Target, a glutaredoxin-like protein: MVAKRGAQRLMLTMFTHNRCQLCVHAKEALEHVRQQIPFDIKEVDIRKPGNEAWFEEYKHDVPVIHVNDEFLLWHRVDVAETVAKLQKIQESGSGQQSSAGPGDTRE

Starting antibody Fv, with VH and VL each numbered sequentially: VH: QVQLQQSGAELVKPGASVKISCKASGVSFNNLFVNWVKQRPGKGLEWIGQIYPKLDLENYNGKFKGKATLTADKSSSTAYMQLSSLSSEDSAVYFCARLRVFERAGRKPYWGQGTSVTVSS VL: DIQMTQTTSSLSASLGDRVTISCRASQDVGIHVNWYQQKPDGTVKLLIYYSDDLYSGVPSRFSGSGSGTDYSLTISNLEQEDIATYFCQQSYSYPFTFGGGTKLEIK

Backbone model:
Amino acid sequence: MVAKRGAQRLMLTMFTHNRCQLCVHAKEALEHVRQQIPFDIKEVDIRKPGNEAWFEEYKHDVPVIHVNDEFLLWHRVDVAETVAKLQKIQESGSGQQSSAGPGDTRE
Amino acid sequence: QVQLQQSGAELVKPGASVKISCKASGVSFNNLFVNWVKQRPGKGLEWIGQIYPKLDLENYNGKFKGKATLTADKSSSTAYMQLSSLSSEDSAVYFCARLRVFERAGRKPYWGQGTSVTVSS
Amino acid sequence: DIQMTQTTSSLSASLGDRVTISCRASQDVGIHVNWYQQKPDGTVKLLIYYSDDLYSGVPSRFSGSGSGTDYSLTISNLEQEDIATYFCQQSYSYPFTFGGGTKLEIK
């Protein structure tokens, strides 16, 4: 395995809200993923002020998980499949960035 | 003006493989989840899987793992599905489609016209 | 896998009638049910998403209802153009699954 320290870090964003039981389960599964492939993660509460576009986009679909600002998966996290997907993304050097704003489709 | 154009009908022998195509136009292919759906007469619709070309990510219905292989060519904006080890059960119409998941914000779901695959000896 | 069941495979009705097509999920899928129309020429279109949201451009005589496991599509004032096969589909989890379809004929 080649050293990956120079590769872009994987940044996950989990879109959530305060009454999301699937989000609790997804967080637990992501800790198991993290034991196998390192990533940073931030949470976005879609109901907070300023997130109205994300609320409109994802209000029925949380948890939604992005990697490096691209959709990765939603609802349930299968640990083995998620590790494989993240490894593939890291190996490809997927560093594409888009605005993190909801409804922003500058791609 | 968004369009998913599929390749033409296929008549193939048992045990062979076939590869059908789905060309996207009027939309950014890299950001398109391309889904594949099987329709047999009298058997309804079955979701085979999807490919997301931007991340080269695939999700398969377990029933079709080993049967179907999904690929994409970003330069031609074309998704492909290969079916292997064909049998009479693989005779069906196959659709590529943008399904209504995570595309609520004004993006249109649409289906290709379908590709008929007939497996006969 | 989540099974979607449409027990009525074909249905015959008169112009102007109100018809209801039923769909049952094998487990709770919340509001994550879509309804599709397949015309006799094979073309497929979305009618209803999230159980009861009418997709843009679909005539208001179409409506959906249900949550949990029991869902229905209702067509009021049936018109000739409504000759089609109607499918429900769950989008709650992979693999996505469809009902067996209900073929609607006008007598």
């Amino acid at each position: 395995m080649v050293a990956k320290r120079g590769a872009q870090r994987l940044m996950l964003t989990m879109f959530t809200h305060n009454r999301c039981q699937l989000c609790v389960h997804a967080k637990e599964a992501l800790e198991h993923v993290r034991q196998q492939i390192p990533f940073d993660i931030k949470e976005v509460d879609i109901r907070k002020p300023g997130n109205e576009a994300w609320f409109e986009e994802y209000k029925h679909d949380v948890p939604v998980i992005h990697v490096n600002d691209e959709f990765l998966l939603w609802h349930r996290v299968d640990v083995a499949e998620t590790v494989a997907k993240l490894q593939k993304i890291q190996e490809s050097g997927s560093g594409q960035q888009s605005s993190a704003g909801p409804g922003d489709t500058r791609e | 003006q968004v369009q998913l154009q599929q390749s033409g009908a296929e008549l193939v022998k048992p045990g062979a493989s076939v590869k059908i195509s789905c060309k996207a136009s009027g939309v950014s292919f890299n950001n398109l989840f391309v889904n594949w759906v099987k329709q047999r007469p009298g058997k309804g619709l079955e979701w085979i899987g999807q490919i997301y070309p931007k991340l080269d990510l695939e999700n398969y219905n377990g029933k079709f793992k080993g049967k179907a292989t999904l690929t994409a060519d970003k330069s031609s904006s074309t998704a492909y599905m290969q079916l292997s080890s064909l049998s009479s059960e693989d005779s069906a119409v196959y659709f590529c489609a943008r399904l209504r998941v995570f595309e609520r914000a004004g993006r249109k779901p649409y289906w290709g016209q379908g590709t008929s695959v007939t497996v006969s000896s | 896998d989540i099974q979607m069941t449409q027990t009525t495979s074909s249905l015959s009705a008169s112009l102007g009638d109100r018809v209801t097509i039923s769909c049952r999920a094998s487990q709770d899928v919340g509001i994550h049910v879509n309804w599709y129309q397949q015309k006799p020429d094979g073309t497929v279109k979305l009618l209803i998403y999230y159980s009861d949201d009418l997709y843009s451009g679909v005539p208001s005589r179409f409506s959906g209802s249900g949550s949990g496991t029991d869902y229905s599509l209702t067509i009021s004032n049936l018109e000739q153009e409504d000759i089609a096969t109607y499918f429900c589909q769950q989008s709650y989890s992979y693999p996505f699954t469809f009902g067996g379809g209900t073929k609607l004929e006008i007598k």

All structures and outcomes here are computed predictions, not laboratory measurements.

## Mutant 1: VH E103S and VL H32N

When VH E103S and VL H32N enter the starting design, predicted affinity falls sharply. VL H32, in CDR-L1, hydrogen bonds to the backbone of target H60 and lies against target H60 and H75, while VH E103, in CDR-H3, has no stable contact. The mutant cannot be placed reliably on the target. Losing the histidine is the likelier cause, but the edits are not separated. Neither is kept.

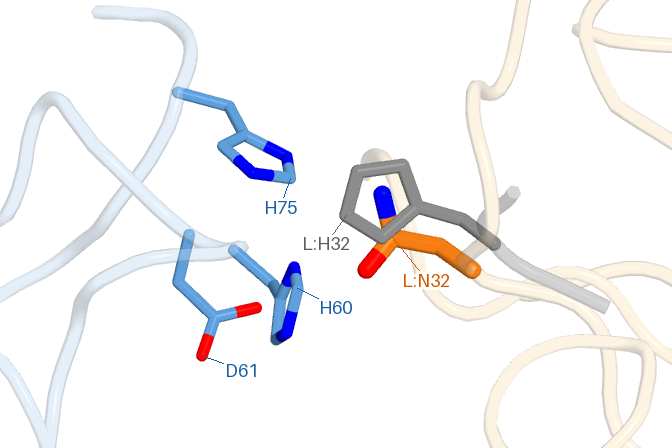
VL H32N beside target H60, D61 and H75, with the old side chain gray, the new one orange and target residues blue. These views use one predicted model apiece and draw its polar contacts as dashes; the text counts only contacts that most of the models share.

## Mutant 2: VH F102P

The VH F102P variant is predicted to bind more tightly than the starting design. In CDR-H3, phenylalanine contacts target D61, F71 and W74; proline keeps D61 and W74, and neighboring VH E103 takes up F71. VL H32 also reaches target D61, VL Y92 gains a backbone hydrogen bond to target W74, and VH R104 no longer sits near the like-charged target K59. Proline's compact, rigid ring may let the loop settle better. The edit is carried forward.

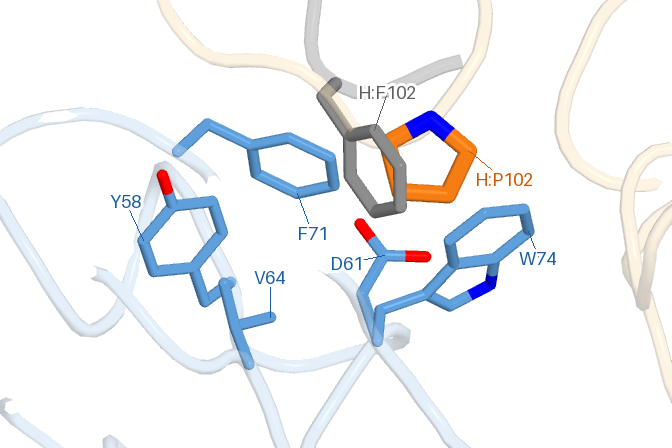
VH F102P among target Y58, D61, V64, F71 and W74.

## Mutant 3: VH L99D

The VH L99D variant's predicted affinity drops far below that of the best design so far. This CDR-H3 leucine has no lasting target contact, yet aspartate leaves no dependable binding arrangement. Direct contacts do not explain the loss; a charge here may disturb hydrophobic packing that supports the loop. Leucine stays.

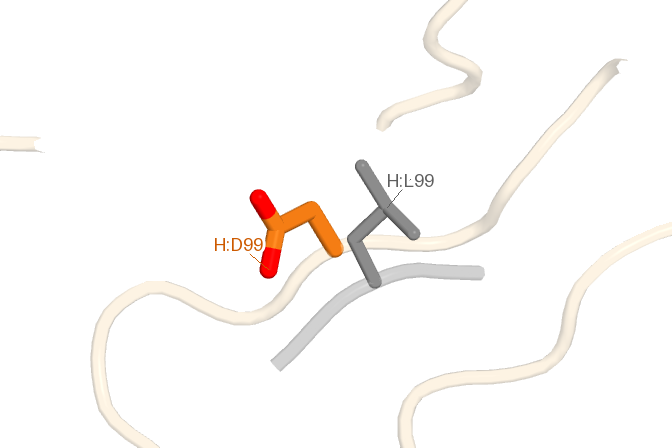
VH L99D, with no target residue close enough to be drawn.

## Mutant 4: VH K54T

Swapping in VH K54T is expected to leave binding about equally strong. The CDR-H2 lysine forms a salt bridge with target E70, and threonine still touches E70 without pairing with its charge. The bridge therefore seems to add little. The edit is not adopted.

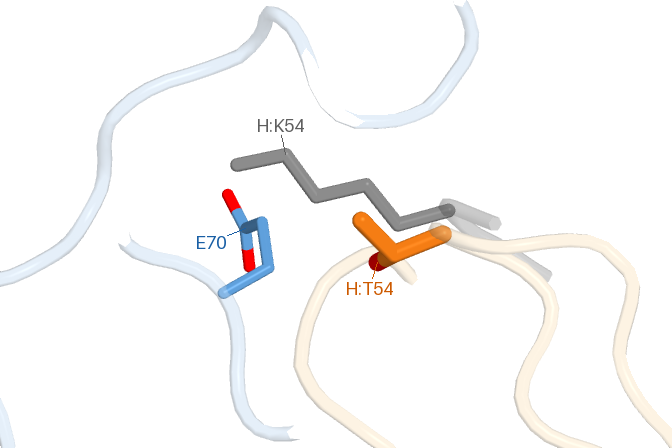
VH K54T next to target E70.

## Mutant 5: VH R104L and VH A105T

With VH R104L and VH A105T in CDR-H3, modelled affinity falls. The arginine only grazes the target, including E57 and Y58, and leucine holds no contact. Threonine meets target E57, where alanine had no partner. Removing a positive charge near that glutamate may outweigh the new contact, though this pair alone cannot show it. Both edits are dropped.

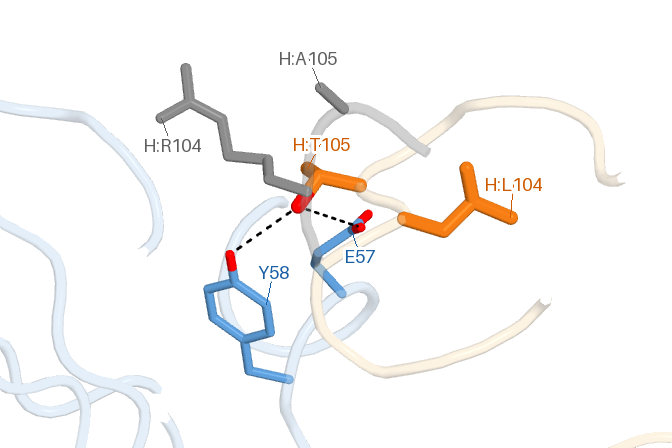
VH R104L and VH A105T near target E57 and Y58, with the old binder laid onto the new pose.

## Mutant 6: VH A105W

The VH A105W variant is expected to bind about as well as the best design so far. Unlike alanine, tryptophan reaches target T105, near the C-terminus. That end of the target may be too mobile for the contact to matter. The edit is set aside.

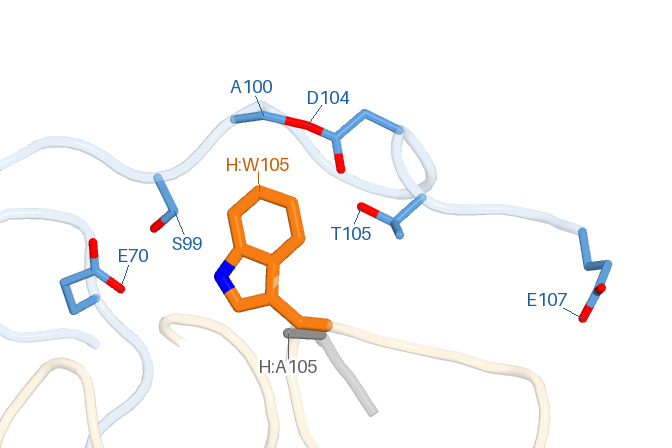
VH A105W with target E70, S99, A100, D104, T105 and E107.

## Mutant 7: VH A105Y

The VH A105Y variant's computed affinity is essentially maintained. Tyrosine also rests against target T105, and VH R104 gains a hydrogen bond to the backbone of target G101. Together, the aromatic edits suggest that engaging this tail offers little. Tyrosine is not retained.

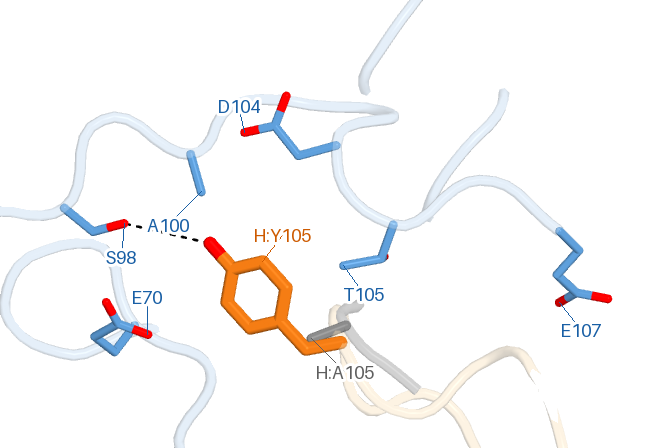
VH A105Y with target E70, S98, A100, D104, T105 and E107.

## Mutant 8: VL Y92G

Swapping in VL Y92G is predicted to make a much weaker binder. This CDR-L3 tyrosine leans on target H75 and makes backbone hydrogen bonds to target W74 and H75. With glycine, no reliable complex emerges. Glycine removes the ring and adds flexibility, which could undermine both the packing and the bonds. The edit is rejected.

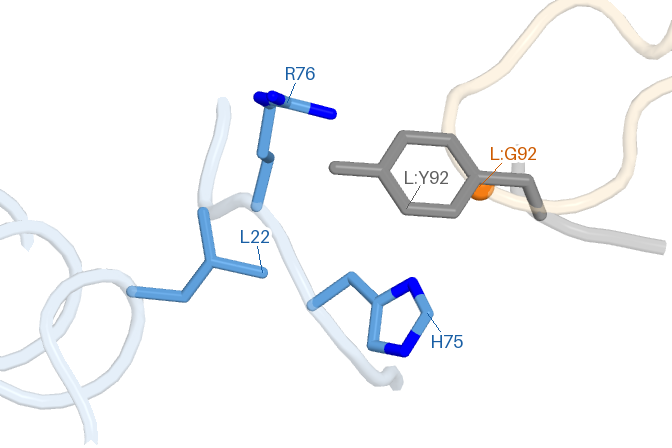
VL Y92G beside target L22, H75 and R76.

## Mutant 9: VH L57V and VL Y92Q

When VH L57V and VL Y92Q go in together, predicted affinity falls steeply. In CDR-H2, valine preserves leucine's contacts with target helix residues K85 and I89. Glutamine hydrogen bonds to target H75 but lacks tyrosine's packing there and its backbone bond to target W74, and VL Y94 loses W74 as well. The changes point to the missing ring, although valine may contribute. Neither edit is kept.

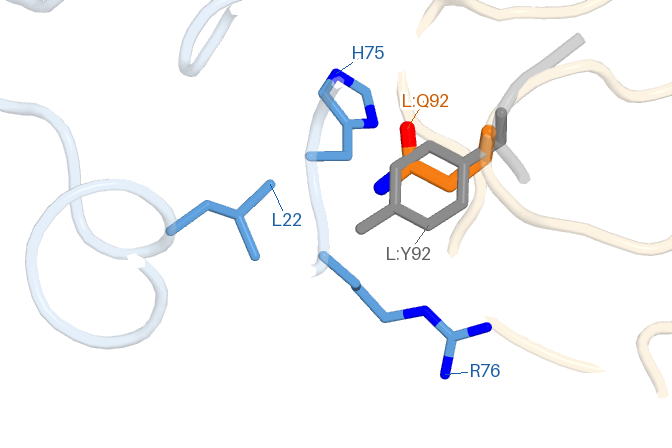
VL Y92Q beside target L22, H75 and R76.

## Mutant 10: VH Y52R

The VH Y52R variant is expected to bind more tightly than the best design so far. The CDR-H2 tyrosine hydrogen bonds to target E70, whereas arginine lies along target F71 and hydrogen bonds to its backbone. A long side chain tipped with hydrogen bond donors appears well suited to this strand. The edit is carried forward with VH F102P.

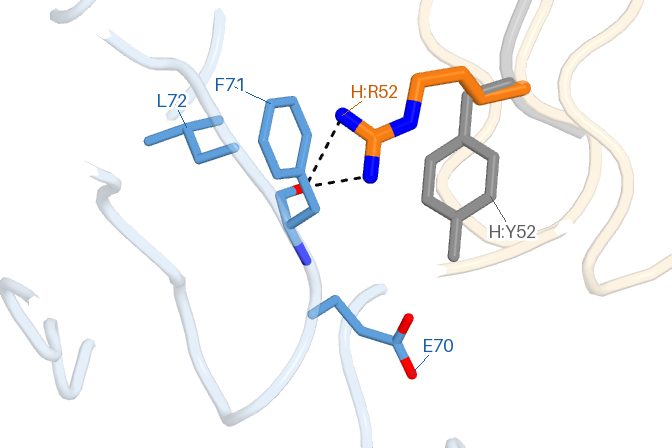
VH Y52R alongside target E70, F71 and L72.

## Mutant 11: VH D56E

The VH D56E variant's predicted affinity is about unchanged. In CDR-H2, glutamate keeps aspartate's backbone hydrogen bond to target K88 but gives up the salt bridge and packing with that lysine. Those side-chain interactions seem dispensable, perhaps because solvent competes for the charges. Aspartate stays.

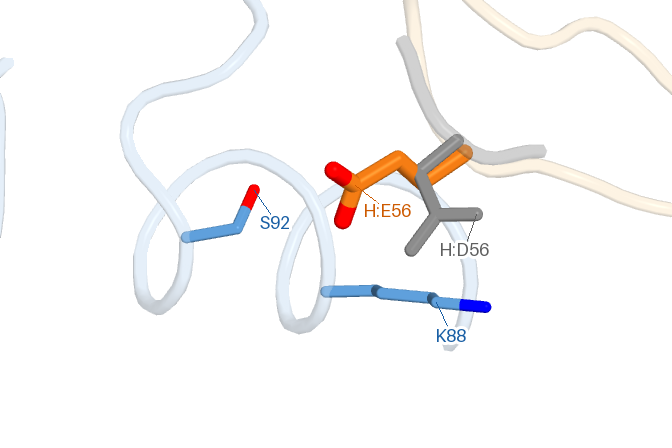
VH D56E near target K88 and S92.

## Mutant 12: VL S93T

Swapping in VL S93T is expected to give an equally good binder. Serine and threonine both merely brush target W74 from CDR-L3, so the added methyl group apparently finds nothing useful to meet. The edit is not adopted.

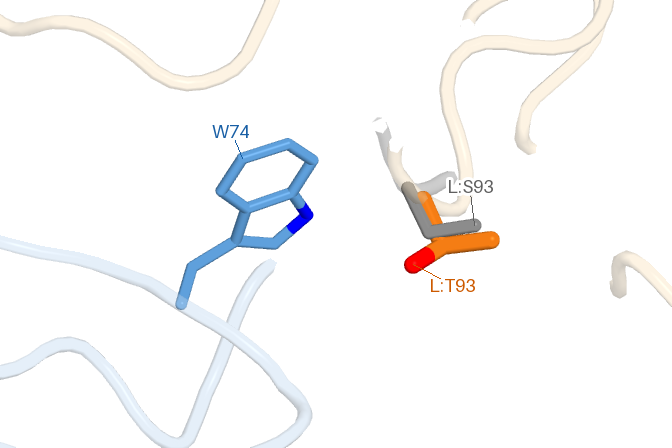
VL S93T near target W74.

## Mutant 13: VH R52H and VL S93V

With VH R52H and VL S93V in the binder, modelled affinity declines. Histidine only skims target E70 and F71, losing arginine's packing and backbone bond at F71. Valine, replacing a serine that hardly engages, contacts target R76, and VH L55 gains target I89. Histidine's shorter reach plausibly outweighs these additions, though neither edit is tested alone. Both are discarded.

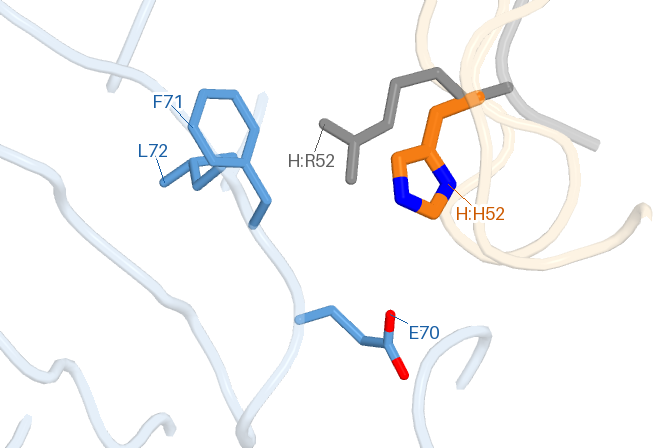
VH R52H alongside target E70, F71 and L72.

## Mutant 14: VH F33P and VH R52Y

The variant with VH F33P and VH R52Y is predicted to bind less tightly than the best design so far. In CDR-H1, proline loses phenylalanine's contact with target F71. Tyrosine touches F71 but lacks arginine's bond to its backbone. VL H32 and VL Y50 also lose packing against target D61, and VL Y92 its backbone bond to target W74. Since tyrosine already trails arginine in mutant 10, proline's share is uncertain. Neither edit is kept.

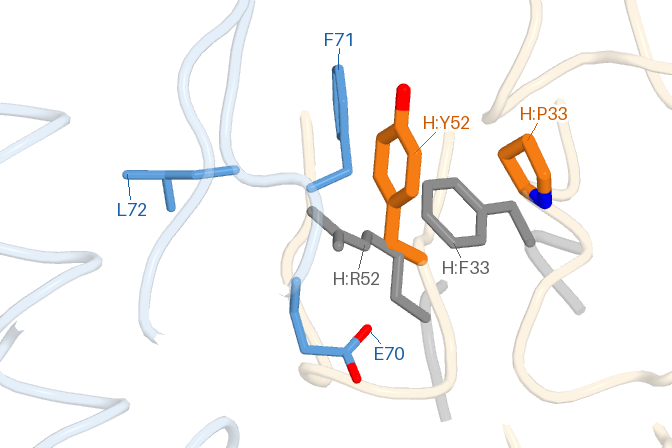
VH R52Y and VH F33P with target E70, F71 and L72.

## Mutant 15: VH A105S and VL Y92F

For the variant with VH A105S and VL Y92F, predicted affinity increases. Phenylalanine keeps tyrosine's backbone bonds to target W74 and H75 and extends its packing from H75 to target L22 and R76. VH P102 also gains target Y58. Serine, like alanine, has no persistent partner. A less polar ring may fit better beside L22, but an indirect effect of serine on CDR-H3 remains possible. Both edits are carried forward.

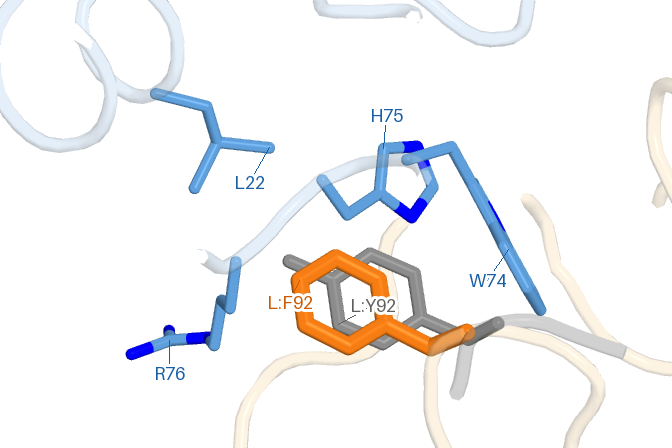
VL Y92F among target L22, W74, H75 and R76.

## Mutant 16: VH R104L

Swapping in VH R104L alone is predicted to weaken the binder. In the best design so far, this arginine forms a salt bridge with target E57, while leucine finds no lasting contact. VH P102 also loses target Y58 and F71, although VH S105 gains a hydrogen bond to the E57 backbone. Arginine may both complement the local charge and position the loop, consistent with mutant 5. It stays.

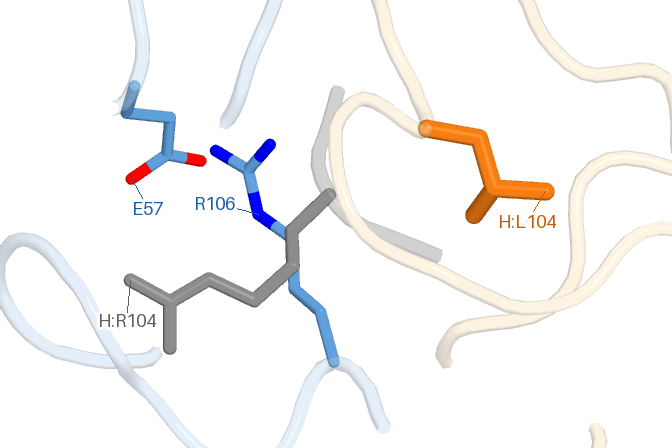
VH R104L near target E57 and R106.

## Mutant 17: VL Y50R and VL F96D

When VL Y50R and VL F96D are introduced, computed affinity falls sharply. In CDR-L2, arginine stays against target H60 and trades tyrosine's packing and hydrogen bond with target D61 for a salt bridge. In CDR-L3, aspartate loses phenylalanine's contact with target W74. The binder shifts, bringing VH R100 onto W74 and taking VH P102 off target Y58, D61 and F71. A carboxylate is probably a poor partner for tryptophan, but either edit could drive the shift. Both are rejected.

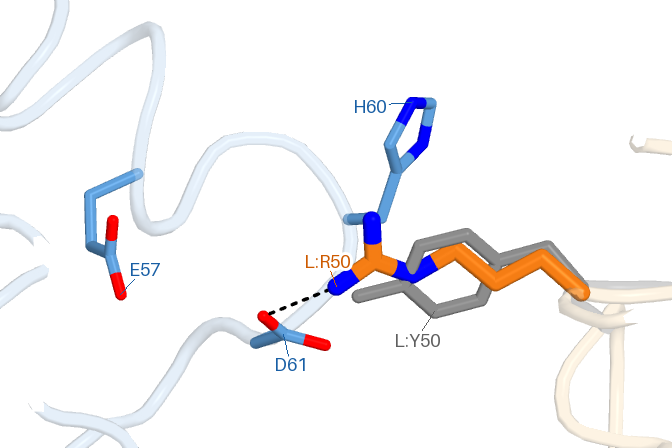
VL Y50R beside target E57, H60 and D61.

## The resulting design

The best design overall is mutant 15, which carries VH Y52R, VH F102P, VH A105S and VL Y92F and is predicted to bind far better than the starting design.

Its sequence: VH: QVQLQQSGAELVKPGASVKISCKASGVSFNNLFVNWVKQRPGKGLEWIGQIRPKLDLENYNGKFKGKATLTADKSSSTAYMQLSSLSSEDSAVYFCARLRVPERSGRKPYWGQGTSVTVSS VL: DIQMTQTTSSLSASLGDRVTISCRASQDVGIHVNWYQQKPDGTVKLLIYYSDDLYSGVPSRFSGSGSGTDYSLTISNLEQEDIATYFCQQSFSYPFTFGGGTKLEIK

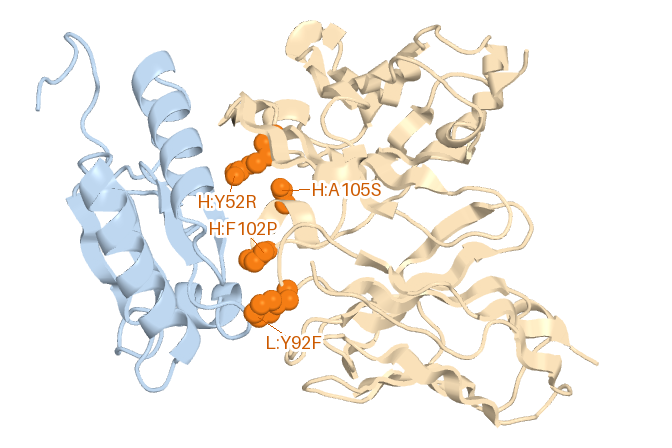
The whole final complex, with the target pale blue, the binder pale orange and side chains that differ from the start as orange spheres.

## What this target wants from a binder

The predictions favor close packing and backbone hydrogen bonds along target F71 to H75. At VH 52 they favor arginine, which in the final model bonds to the backbone of target F71 and L72 while VH F33 meets F71. At VH 102 they prefer compact proline to phenylalanine, set among target Y58, D61, F71 and W74. VL 92 does best with an aromatic ring against target H75, and the rings of VL Y94 and VL F96 cover target W74.

Around this core, the favored design keeps VL H32 and VL Y50 on target H60 and D61, although each is edited only in a pair, and a positive VH R104 near target E57. CDR-H2 also engages target E70, K85 and K88, but the salt bridges from VH K54 and VH D56 each appear expendable.

The predictions argue against removing the ring at VL 92, putting leucine at VH 104, or putting aspartate in place of hydrophobic VH L99 and, less certainly, VL F96. Large rings at VH 105 reach the target's tail but bring no predicted gain.